# Shaping an antibody against an actinomycete SH3 domain-containing protein

The target, an SH3 domain-containing protein from Actinomycetes: MQQRDARDSLQIRTGERLKLADGSTVVVKDNPMDGVWLFCEYLNSPDSSLIGTEQPVYGTDVVDFVSEDTK

The starting antibody Fv: VH: EVQLVESGGGLVQPGGSLRLSCAASGFTFSSYSMSWVRQAPGKGPEWVANINSDGNATHYVDSVKGRFTISRDNAKNSLYLQMNSLRAEDTAVYYCARLPTLSSDKGYWGQGTLVTVSS VL: DIQMTQSPSSLSASVGDRVTVTCRASEFIMFNLNWYQQKPGKAPKVLIYAATKLASGVPSRFSGSGSGTDFTLTISSLQPEDFATYYCQQNKSSLYTFGQGTKLEIK

A model of the two together, with the target as the first chain:
């Protein structure tokens, strides 16, 4: 089974949760498939003003996939 | 078809309280952040409060902090605004809204409910 | 708070004119900006989202440009139904501030 690389934004899909370099956790709302940007909603962040907002995220800021914490 | 229907507006004296409700239909309410936006007579819209999809993050404009509380009940597809310690400057039409995001052009607004605060 | 300043506050133009409205943010907001049209007695309607993307069902004569702090809404050929007030709104911060509006009057 081939493991997907979170640092390759072309392998990231809508609905996936990501950990960012700044410690934030986000969920992908749209991937324009340009290899550069993701549009993500912030679920948690050291900057509380981001939480609940949708922001452009550089693909290079993604550290890893994050498992969902609810079932 | 998306509908947002506000209710609970009315005439109230300064210092009084009102609770606004918004019934949502036509979309998966529990998947979206929701806002209250108000518009005073002759003025532009002013965003008042926001709540994220599961209700665990809320934000308020400074002028209402400590007086207004936004909440949601996803099982009832409902958004609420509890308004306490009302002031004359809170007089406005209050809209329930799903505002656009970077990934969605969908901006849905209700018809609005009028809140009048007068002595 | 991020302040949104629109210019001009009002303008008059003729059918067929090219019209521009500007919006300046008090701090960098990348492309987290929406444009709305509001007609009397109606709630605002989304025209442009993400600074440059045309909302579904909006005529192609509307366009948005800019990023960072300076943004422009353009109507390439003004129509009689474009009489309205136009607002920008930032969604970079969780405080979602609106500009004060630009009233467009048709001669």
């Amino acid at each position: 089974m081939q493991q997907r690389d979170a640092r390759d934004s072309l392998q990231i899909r809508t609905g996936e949760r990501l950990k960012l370099a700044d410690g934030s956790t986000v969920v992908v709302k749209d991937n324009p498939m340009d290899g550069v940007w993701l549009f993500c909603e912030y679920l948690n962040s050291p900057d509380s003003s981001l939480i609940g907002t949708e922001q452009p995220v550089y693909g290079t800021d993604v550290v890893d996939f994050v498992s969902e914490d609810t079932k | 078809e998306v509908q947002l229907v506000e209710s609970g507006g009315g005439l109230v004296q300064p210092g009084g309280s009102l609770r606004l409700s918004c019934a949502a239909s036509g979309f998966t309410f529990s998947s979206y952040s929701m806002s209250w936006v108000r518009q005073a007579p002759g003025k532009g819209p002013e965003w008042v409060a926001n709540i994220n999809s599961d209700g665990n993050a809320t934000h308020y404009v400074d002028s209402v902090k400590g007086r207004f509380t936004i909440s949601r009940d996803n099982a009832k597809n409902s958004l609420y605004l509890q308004m306490n310690s009302l002031r004359a400057e809170d007089t406005a039409v209050y809209y329930c809204a799903r505002l656009p995001t970077l990934s969605s052009d969908k901006g849905y607004w209700g018809q609005g409910t009028l809140v009048t605060v007068s002595s | 708070d991020i302040q949104m300043t629109q210019s001009p506050s009002s303008l008059s133009a003729s059918v067929g004119d090219r019209v521009t409205v500007t919006c300046r943010a008090s701090e960098f907001i990348m492309f987290n900006l929406n444009w709305y049209q509001q007609k009397p007695g109606k709630a605002p309607k989304v025209l442009i989202y993400a600074a440059t993307k045309l909302a579904s069902g909006v005529p192609s004569r509307f366009s948005g440009s800019g990023s960072g702090t300076d943004f422009t809404l353009t109507i390439s050929s003004l129509q009689p139904e474009d009489f309205a007030t136009y607002y920008c709104q930032q969604n970079k911060s969780s405080l979602y501030t609106f500009g004060q509006g630009t009233k467009l009057e048709i001669k």

The site is mostly strand, including K29, W37, F39, E41, L43 and G52 to P56, bordered by helical S48 to L50 and loop residue I51. Target residues carry no prefix, while H: and L: mark the antibody's heavy and light chains, each numbered sequentially. Every structure and binding effect here is a computed estimate, and none is measured. Each variant is built on the baseline, the best design so far, and compared with it.

## 1. H:S53R + L:F31I

These positions lie in CDR-H2 and CDR-L1. The starting design has no reliable pose, so their contacts are unknown. Can you tell whether this variant is predicted to bind more tightly or more loosely?

It is predicted to bind more tightly, and it becomes the baseline. H:R53 forms a salt bridge with E41 and rests against L43, despite the positive R17 and K29 nearby. L:I31 has no consistent contact. The salt bridge plausibly anchors the complex, though neither substitution is tested alone.

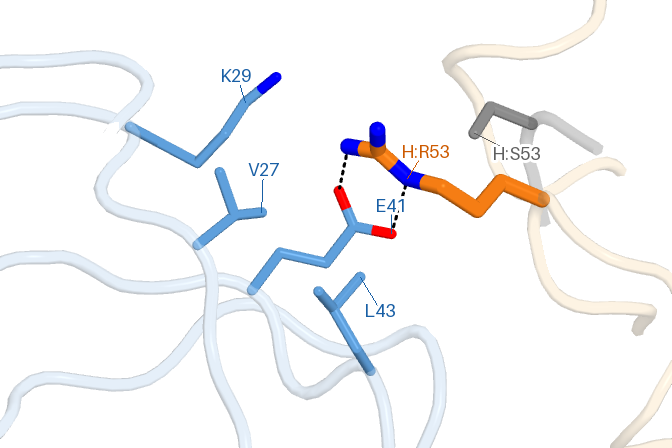
H:S53R beside V27, K29, E41 and L43, with the old side chain gray, the new one orange and target residues blue. These views use one predicted model apiece and draw its polar contacts as dashes; the discussion ignores those that don't recur across predictions.

## 2. H:S103K + L:S94Y

In CDR-H3, H:S103 touches K29 and hydrogen-bonds to E54 through both backbone and side chain. In CDR-L3, L:S94 hydrogen-bonds to the S49 backbone. Would predicted binding suffer?

Yes, severely, and no credible pose remains. Either larger residue could crowd a close polar contact, and lysine may also repel K29.

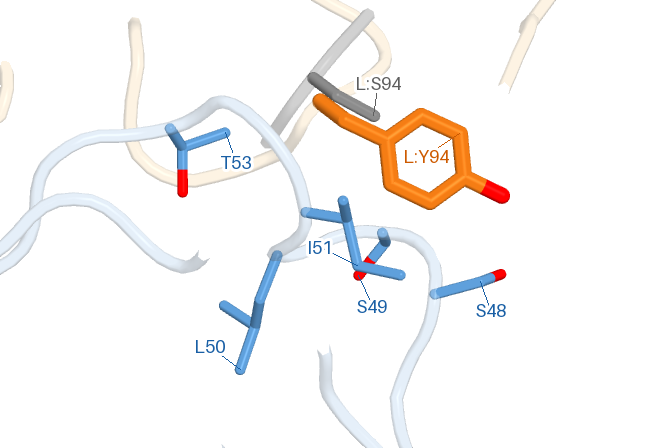
L:S94Y laid onto the baseline's pose, near S48 to I51 and T53.

## 3. H:L102I + L:N91D

H:L102 in CDR-H3 lies against F39, E54, Q55 and P56, while L:N91 in CDR-L3 only grazes T53 to Q55. Does the variant gain or lose modelled affinity?

It gains, and both substitutions are kept. Each residue retains its partners. Elsewhere, L:I31 reaches P56 and L:N32 gives up a hydrogen bond to Q55. The loops may settle slightly differently, but the contacts offer no clear cause.

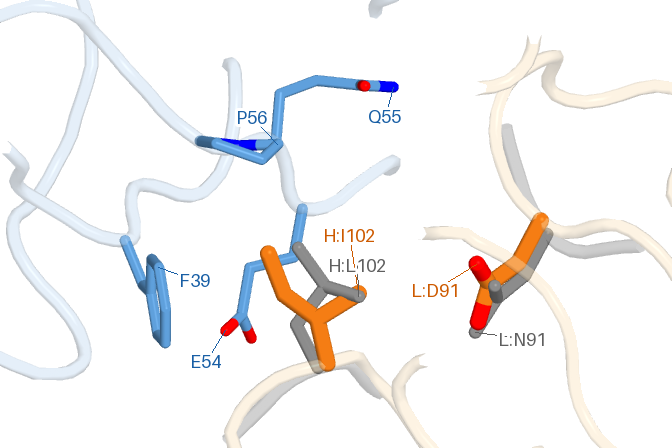
H:L102I + L:N91D with F39, E54, Q55 and P56.

## 4. H:T101R

H:T101 in CDR-H3 touches E54 and hydrogen-bonds to it. Is weaker binding predicted with arginine?

No, comparable binding is predicted, and threonine stays. Arginine still touches E54, but loses the hydrogen bond and forms no salt bridge. Placing opposite charges near each other does not guarantee that they pair.

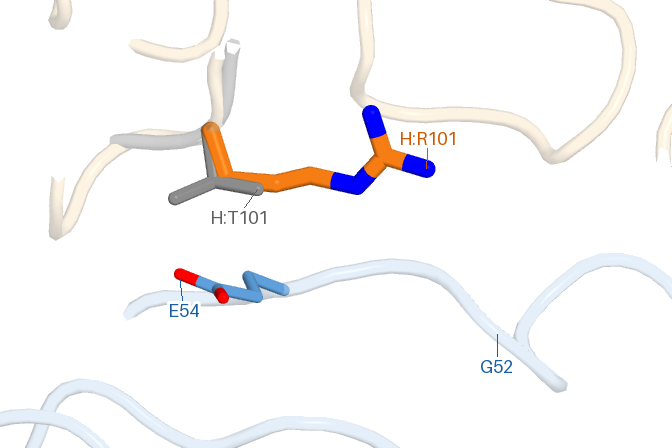
H:T101R near G52 and E54.

## 5. H:D54T

H:D54 in CDR-H2 forms a salt bridge with K71, the target's last residue. The two designs are predicted to bind about equally: true or false?

True, so the baseline stands. Threonine makes no lasting contact, which suggests that the bridge is worth little, perhaps because chain ends tend to be mobile and exposed to water.

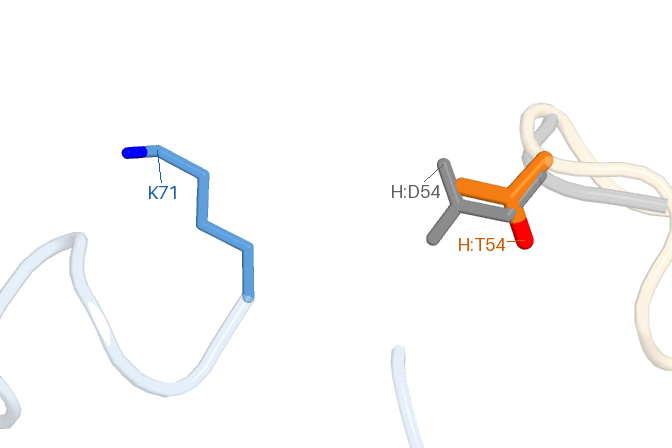
H:D54T near K71.

## 6. H:S31D + H:I102W

H:S31 in CDR-H1 brushes E41, and H:I102 sits against F39 and E54 to P56. Is the predicted binding tighter or looser?

Far looser binding is predicted. H:D31 makes a backbone hydrogen bond to K29, and H:W102 makes one to E54 but leaves Q55. The light chain gains hydrogen bonds to Q55, while L:I31 loses P56 and L:N32 loses the E54 backbone. Tryptophan's bulk may displace its neighbors, although an aspartate near E41 could also hurt.

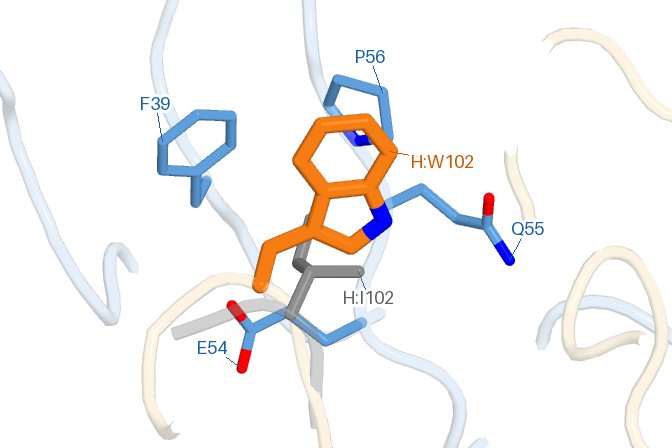
H:I102W with F39, E54, Q55 and P56.

## 7. L:N32Y

L:N32 in CDR-L1 hydrogen-bonds to the E54 backbone. If it became tyrosine, would modelled binding suffer?

Yes, greatly, and the complex loses any dependable pose. A short amide suits a close approach to backbone, where a large ring probably cannot fit or make the same bond.

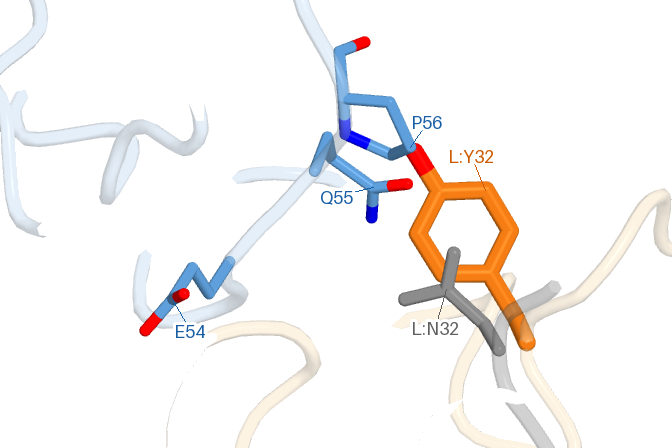
L:N32Y laid onto the baseline's pose, beside E54, Q55 and P56.

## 8. H:S33F + L:K92M

H:S33 in CDR-H1 hydrogen-bonds to the G52 backbone. L:K92 in CDR-L3 lies against Q55, bonding through backbone and side chain. Is predicted affinity gained or lost?

Much is lost, along with any convincing pose. Neither new side chain can replace the old one's hydrogen bond, and phenylalanine adds bulk. Either substitution could be responsible.

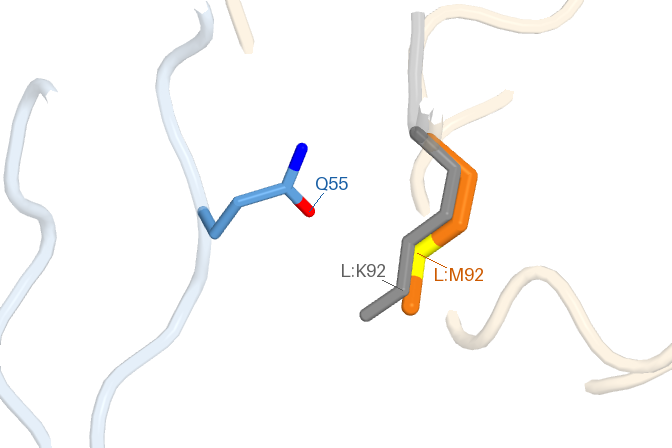
L:K92M beside Q55.

## 9. H:I102L

H:I102, against F39 and E54 to P56, returns to leucine. Would one anticipate a drop in computed affinity?

No, it is predicted to stay about the same, and isoleucine remains. Leucine keeps those partners, although the light chain sheds some packing on T53, Q55 and P56. Either aliphatic residue seems to serve, so the gain in variant 3 probably owes more to L:N91D.

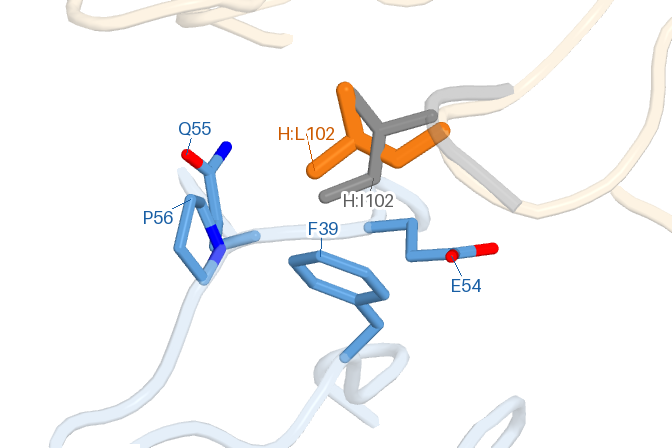
H:I102L with F39, E54, Q55 and P56.

## 10. H:S33T

H:S33, which bonds to the G52 backbone, gains a methyl group. True or false: modelled binding stays about equal?

False. The variant is predicted to bind better and becomes the baseline. Threonine preserves the hydrogen bond, while L:Y96 loses contact with T53. No new contact explains the gain, though the branched side chain may hold the hydroxyl more firmly in place.

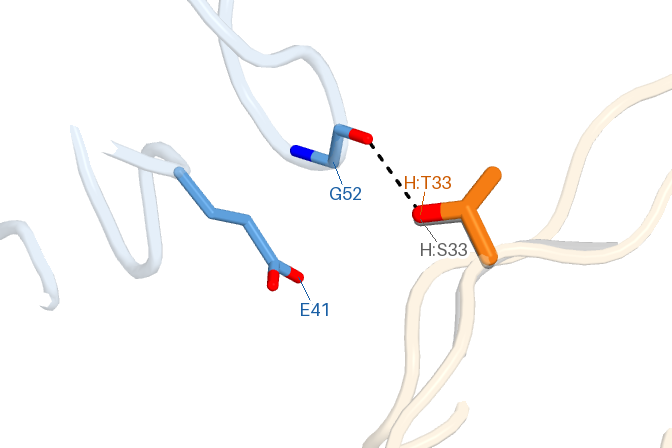
H:S33T near E41 and G52.

## 11. H:S103G + L:M30F

H:S103 now touches F39 while still bonding to E54. L:M30 in CDR-L1 nestles against W37 and P56. Is the variant predicted to bind more tightly or more loosely?

Much more loosely. Glycine keeps only the backbone bond to E54, and phenylalanine touches P56 but misses W37. H:N52 also loses I51, L:I31 loses P56, and L:K92 loses its side-chain bond to Q55. Both the missing hydroxyl and the rigid ring may contribute.

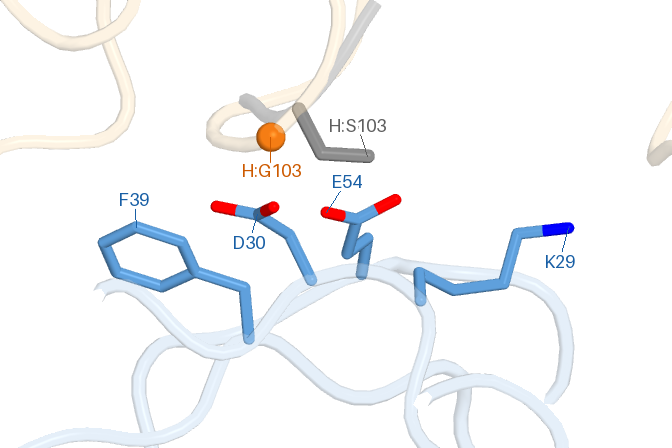
H:S103G with K29, D30, F39 and E54.

## 12. H:T33S + L:D91E

H:T33 bonds to the G52 backbone, and L:D91 skims T53 to Q55. Would these conservative substitutions harm computed binding?

Yes, it is predicted to suffer. Both positions keep their contacts, and L:Y96 regains T53. Undoing the threonine from variant 10 could account for the decline, so glutamate's own effect is uncertain.

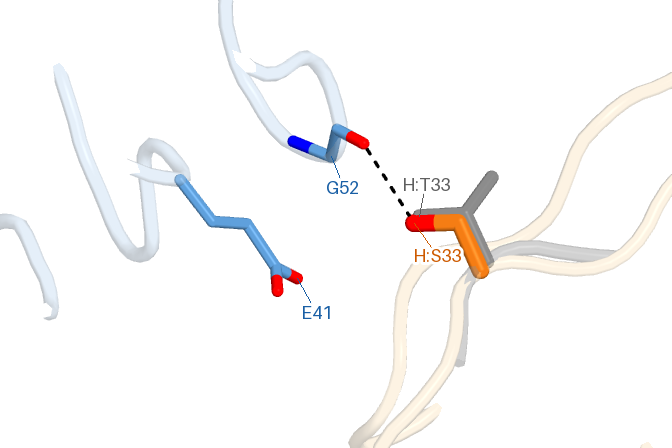
H:T33S near E41 and G52.

## 13. H:S103E

H:S103 sits against F39 and hydrogen-bonds to E54. Does glutamate gain or lose predicted affinity?

It loses heavily, leaving no trustworthy pose. A longer, negative side chain probably fits poorly here and repels E54.

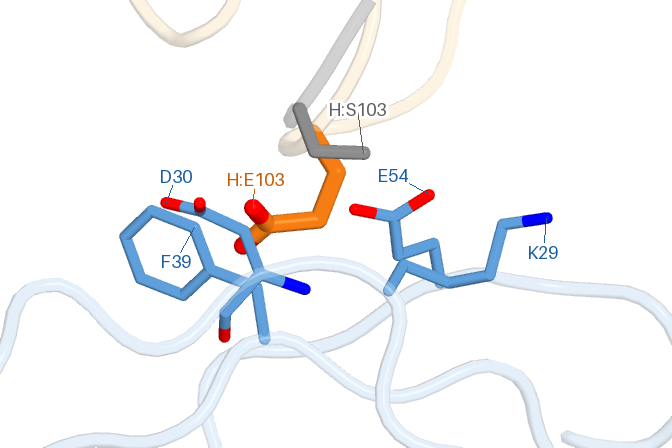
H:S103E laid onto the baseline's pose, among K29, D30, F39 and E54.

## 14. H:S103M

The same serine, beside F39 and E54, becomes uncharged methionine. Is this variant predicted to bind less well?

Yes, far weaker binding is predicted. Methionine touches D30, F39 and E54 but loses the hydrogen bonds to E54, and a new bond from L:S94 to the I51 backbone does not compensate. Charge alone therefore cannot explain this position, which appears to need both small size and a hydroxyl.

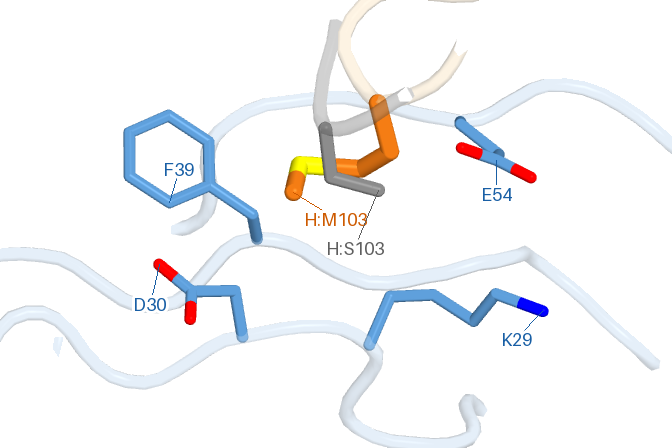
H:S103M among K29, D30, F39 and E54.

## 15. H:N56S

H:N56 in CDR-H2 has no persistent contact with the target. Predicted binding is about unchanged by serine: true or false?

False. The prediction improves, and serine joins the baseline. It makes no persistent contact either, so any benefit is presumably indirect, perhaps through the shape of the loop carrying H:R53.

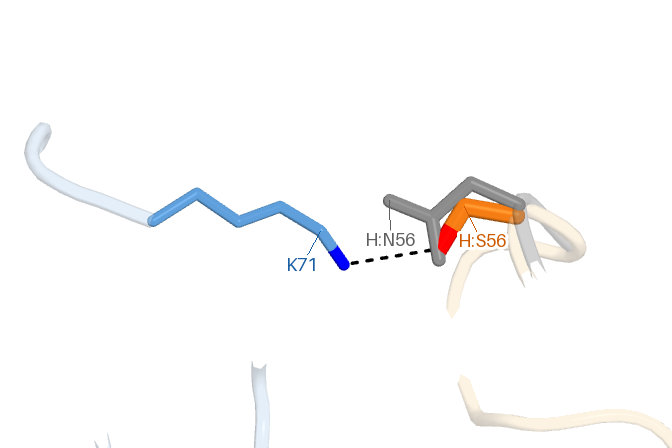
H:N56S shown with K71.

## 16. L:D91H + L:S94Q

L:D91 lightly touches T53 to Q55, and L:S94 bonds to the S49 backbone through its own backbone and hydroxyl. Is modelled binding tighter or looser?

Looser. Histidine remains peripheral. Glutamine keeps the backbone pairing with S49 but trades the hydroxyl's bond for bonds to the I51 and G52 backbones. It also packs more widely, and H:H59 meets S49. Added contacts need not help, though losing the apparently useful L:D91 may be the real cost.

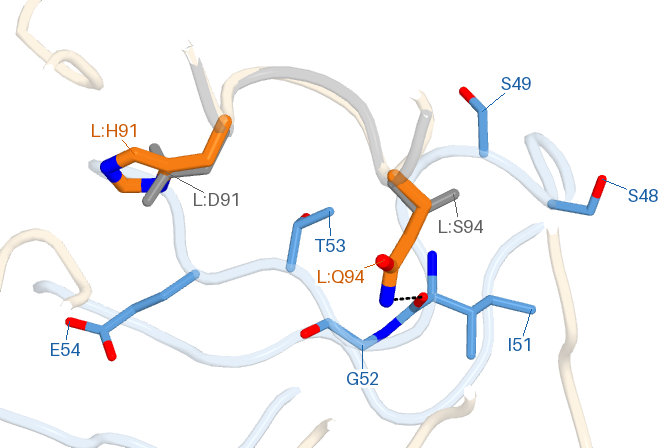
L:S94Q + L:D91H with S48, S49 and I51 to E54.

## 17. L:K53R

L:K53 in CDR-L2 just reaches F39. Would arginine hurt predicted binding?

No, it would hold steady, and lysine stays. Arginine's contact is equally faint, as one might expect when the charge is conserved at the rim of an interface.

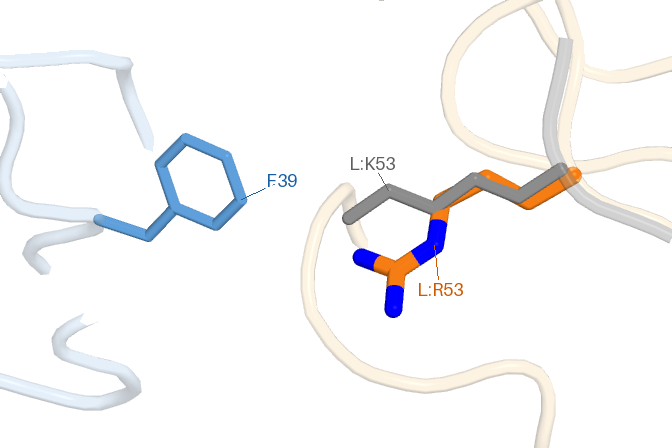
L:K53R near F39.

## 18. L:M30R + L:I31V

L:M30 lies against W37 and P56, and L:I31 now touches F39 as well as P56. Is computed affinity gained or lost?

It falls sharply, and no reliable pose survives. Arginine brings charge to a hydrophobic patch, and valine shortens the neighboring side chain. Either could undermine the packing.

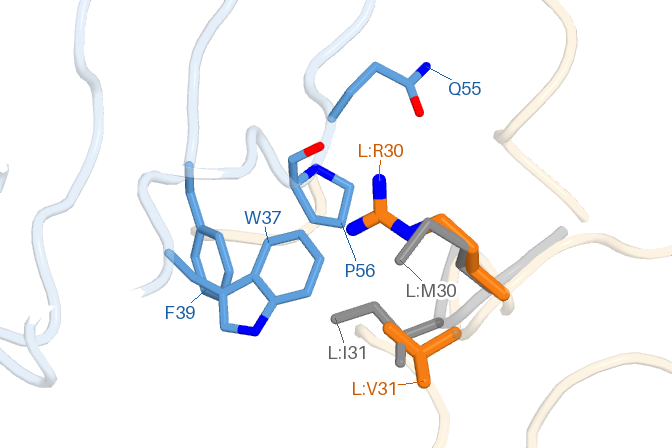
L:M30R + L:I31V laid onto the baseline's pose, beside W37, F39, Q55 and P56.

## The resulting design

The best design is variant 15, carrying H:S33T + H:S53R + H:N56S + H:L102I + L:F31I + L:N91D. It has a confidently modelled interface and is predicted to bind far better than the start.

Its sequence: VH: EVQLVESGGGLVQPGGSLRLSCAASGFTFSSYTMSWVRQAPGKGPEWVANINRDGSATHYVDSVKGRFTISRDNAKNSLYLQMNSLRAEDTAVYYCARLPTISSDKGYWGQGTLVTVSS VL: DIQMTQSPSSLSASVGDRVTVTCRASEFIMINLNWYQQKPGKAPKVLIYAATKLASGVPSRFSGSGSGTDFTLTISSLQPEDFATYYCQQDKSSLYTFGQGTKLEIK

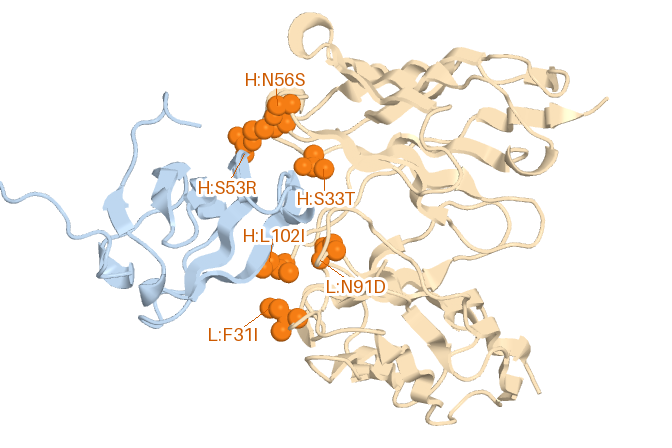
The final complex, with the target pale blue, the binder pale orange and side chains that differ from the start as orange spheres.

## What this target wants

The predictions favor compact polar residues along G52 to Q55: threonine at H:33 for the G52 backbone, serine at H:103 for the E54 side of the site, and asparagine at L:32 for the E54 backbone. H:T101 and L:K92 add hydrogen bonds to E54 and Q55, while L:S94 and H:H59 hold the backbone at S49 and S48.

The hydrophobic patch of W37, F39 and P56 appears to suit medium-sized nonpolar side chains: methionine at L:30, isoleucine at L:31, and isoleucine or leucine at H:102. Nearby, H:N52 and H:A57 cover I51, and arginine at H:53 pairs with E41. Aspartate at L:91 and serine at H:56 are also favored, for reasons their contacts do not reveal.

H:54, H:101 and L:53 tolerate the substitutions tried. The predictions argue most clearly against replacing H:S103 or putting a bulky ring at L:32. Paired substitutions also caution against large aromatics at H:33, H:102, L:30 and L:94, and against charge on the hydrophobic patch.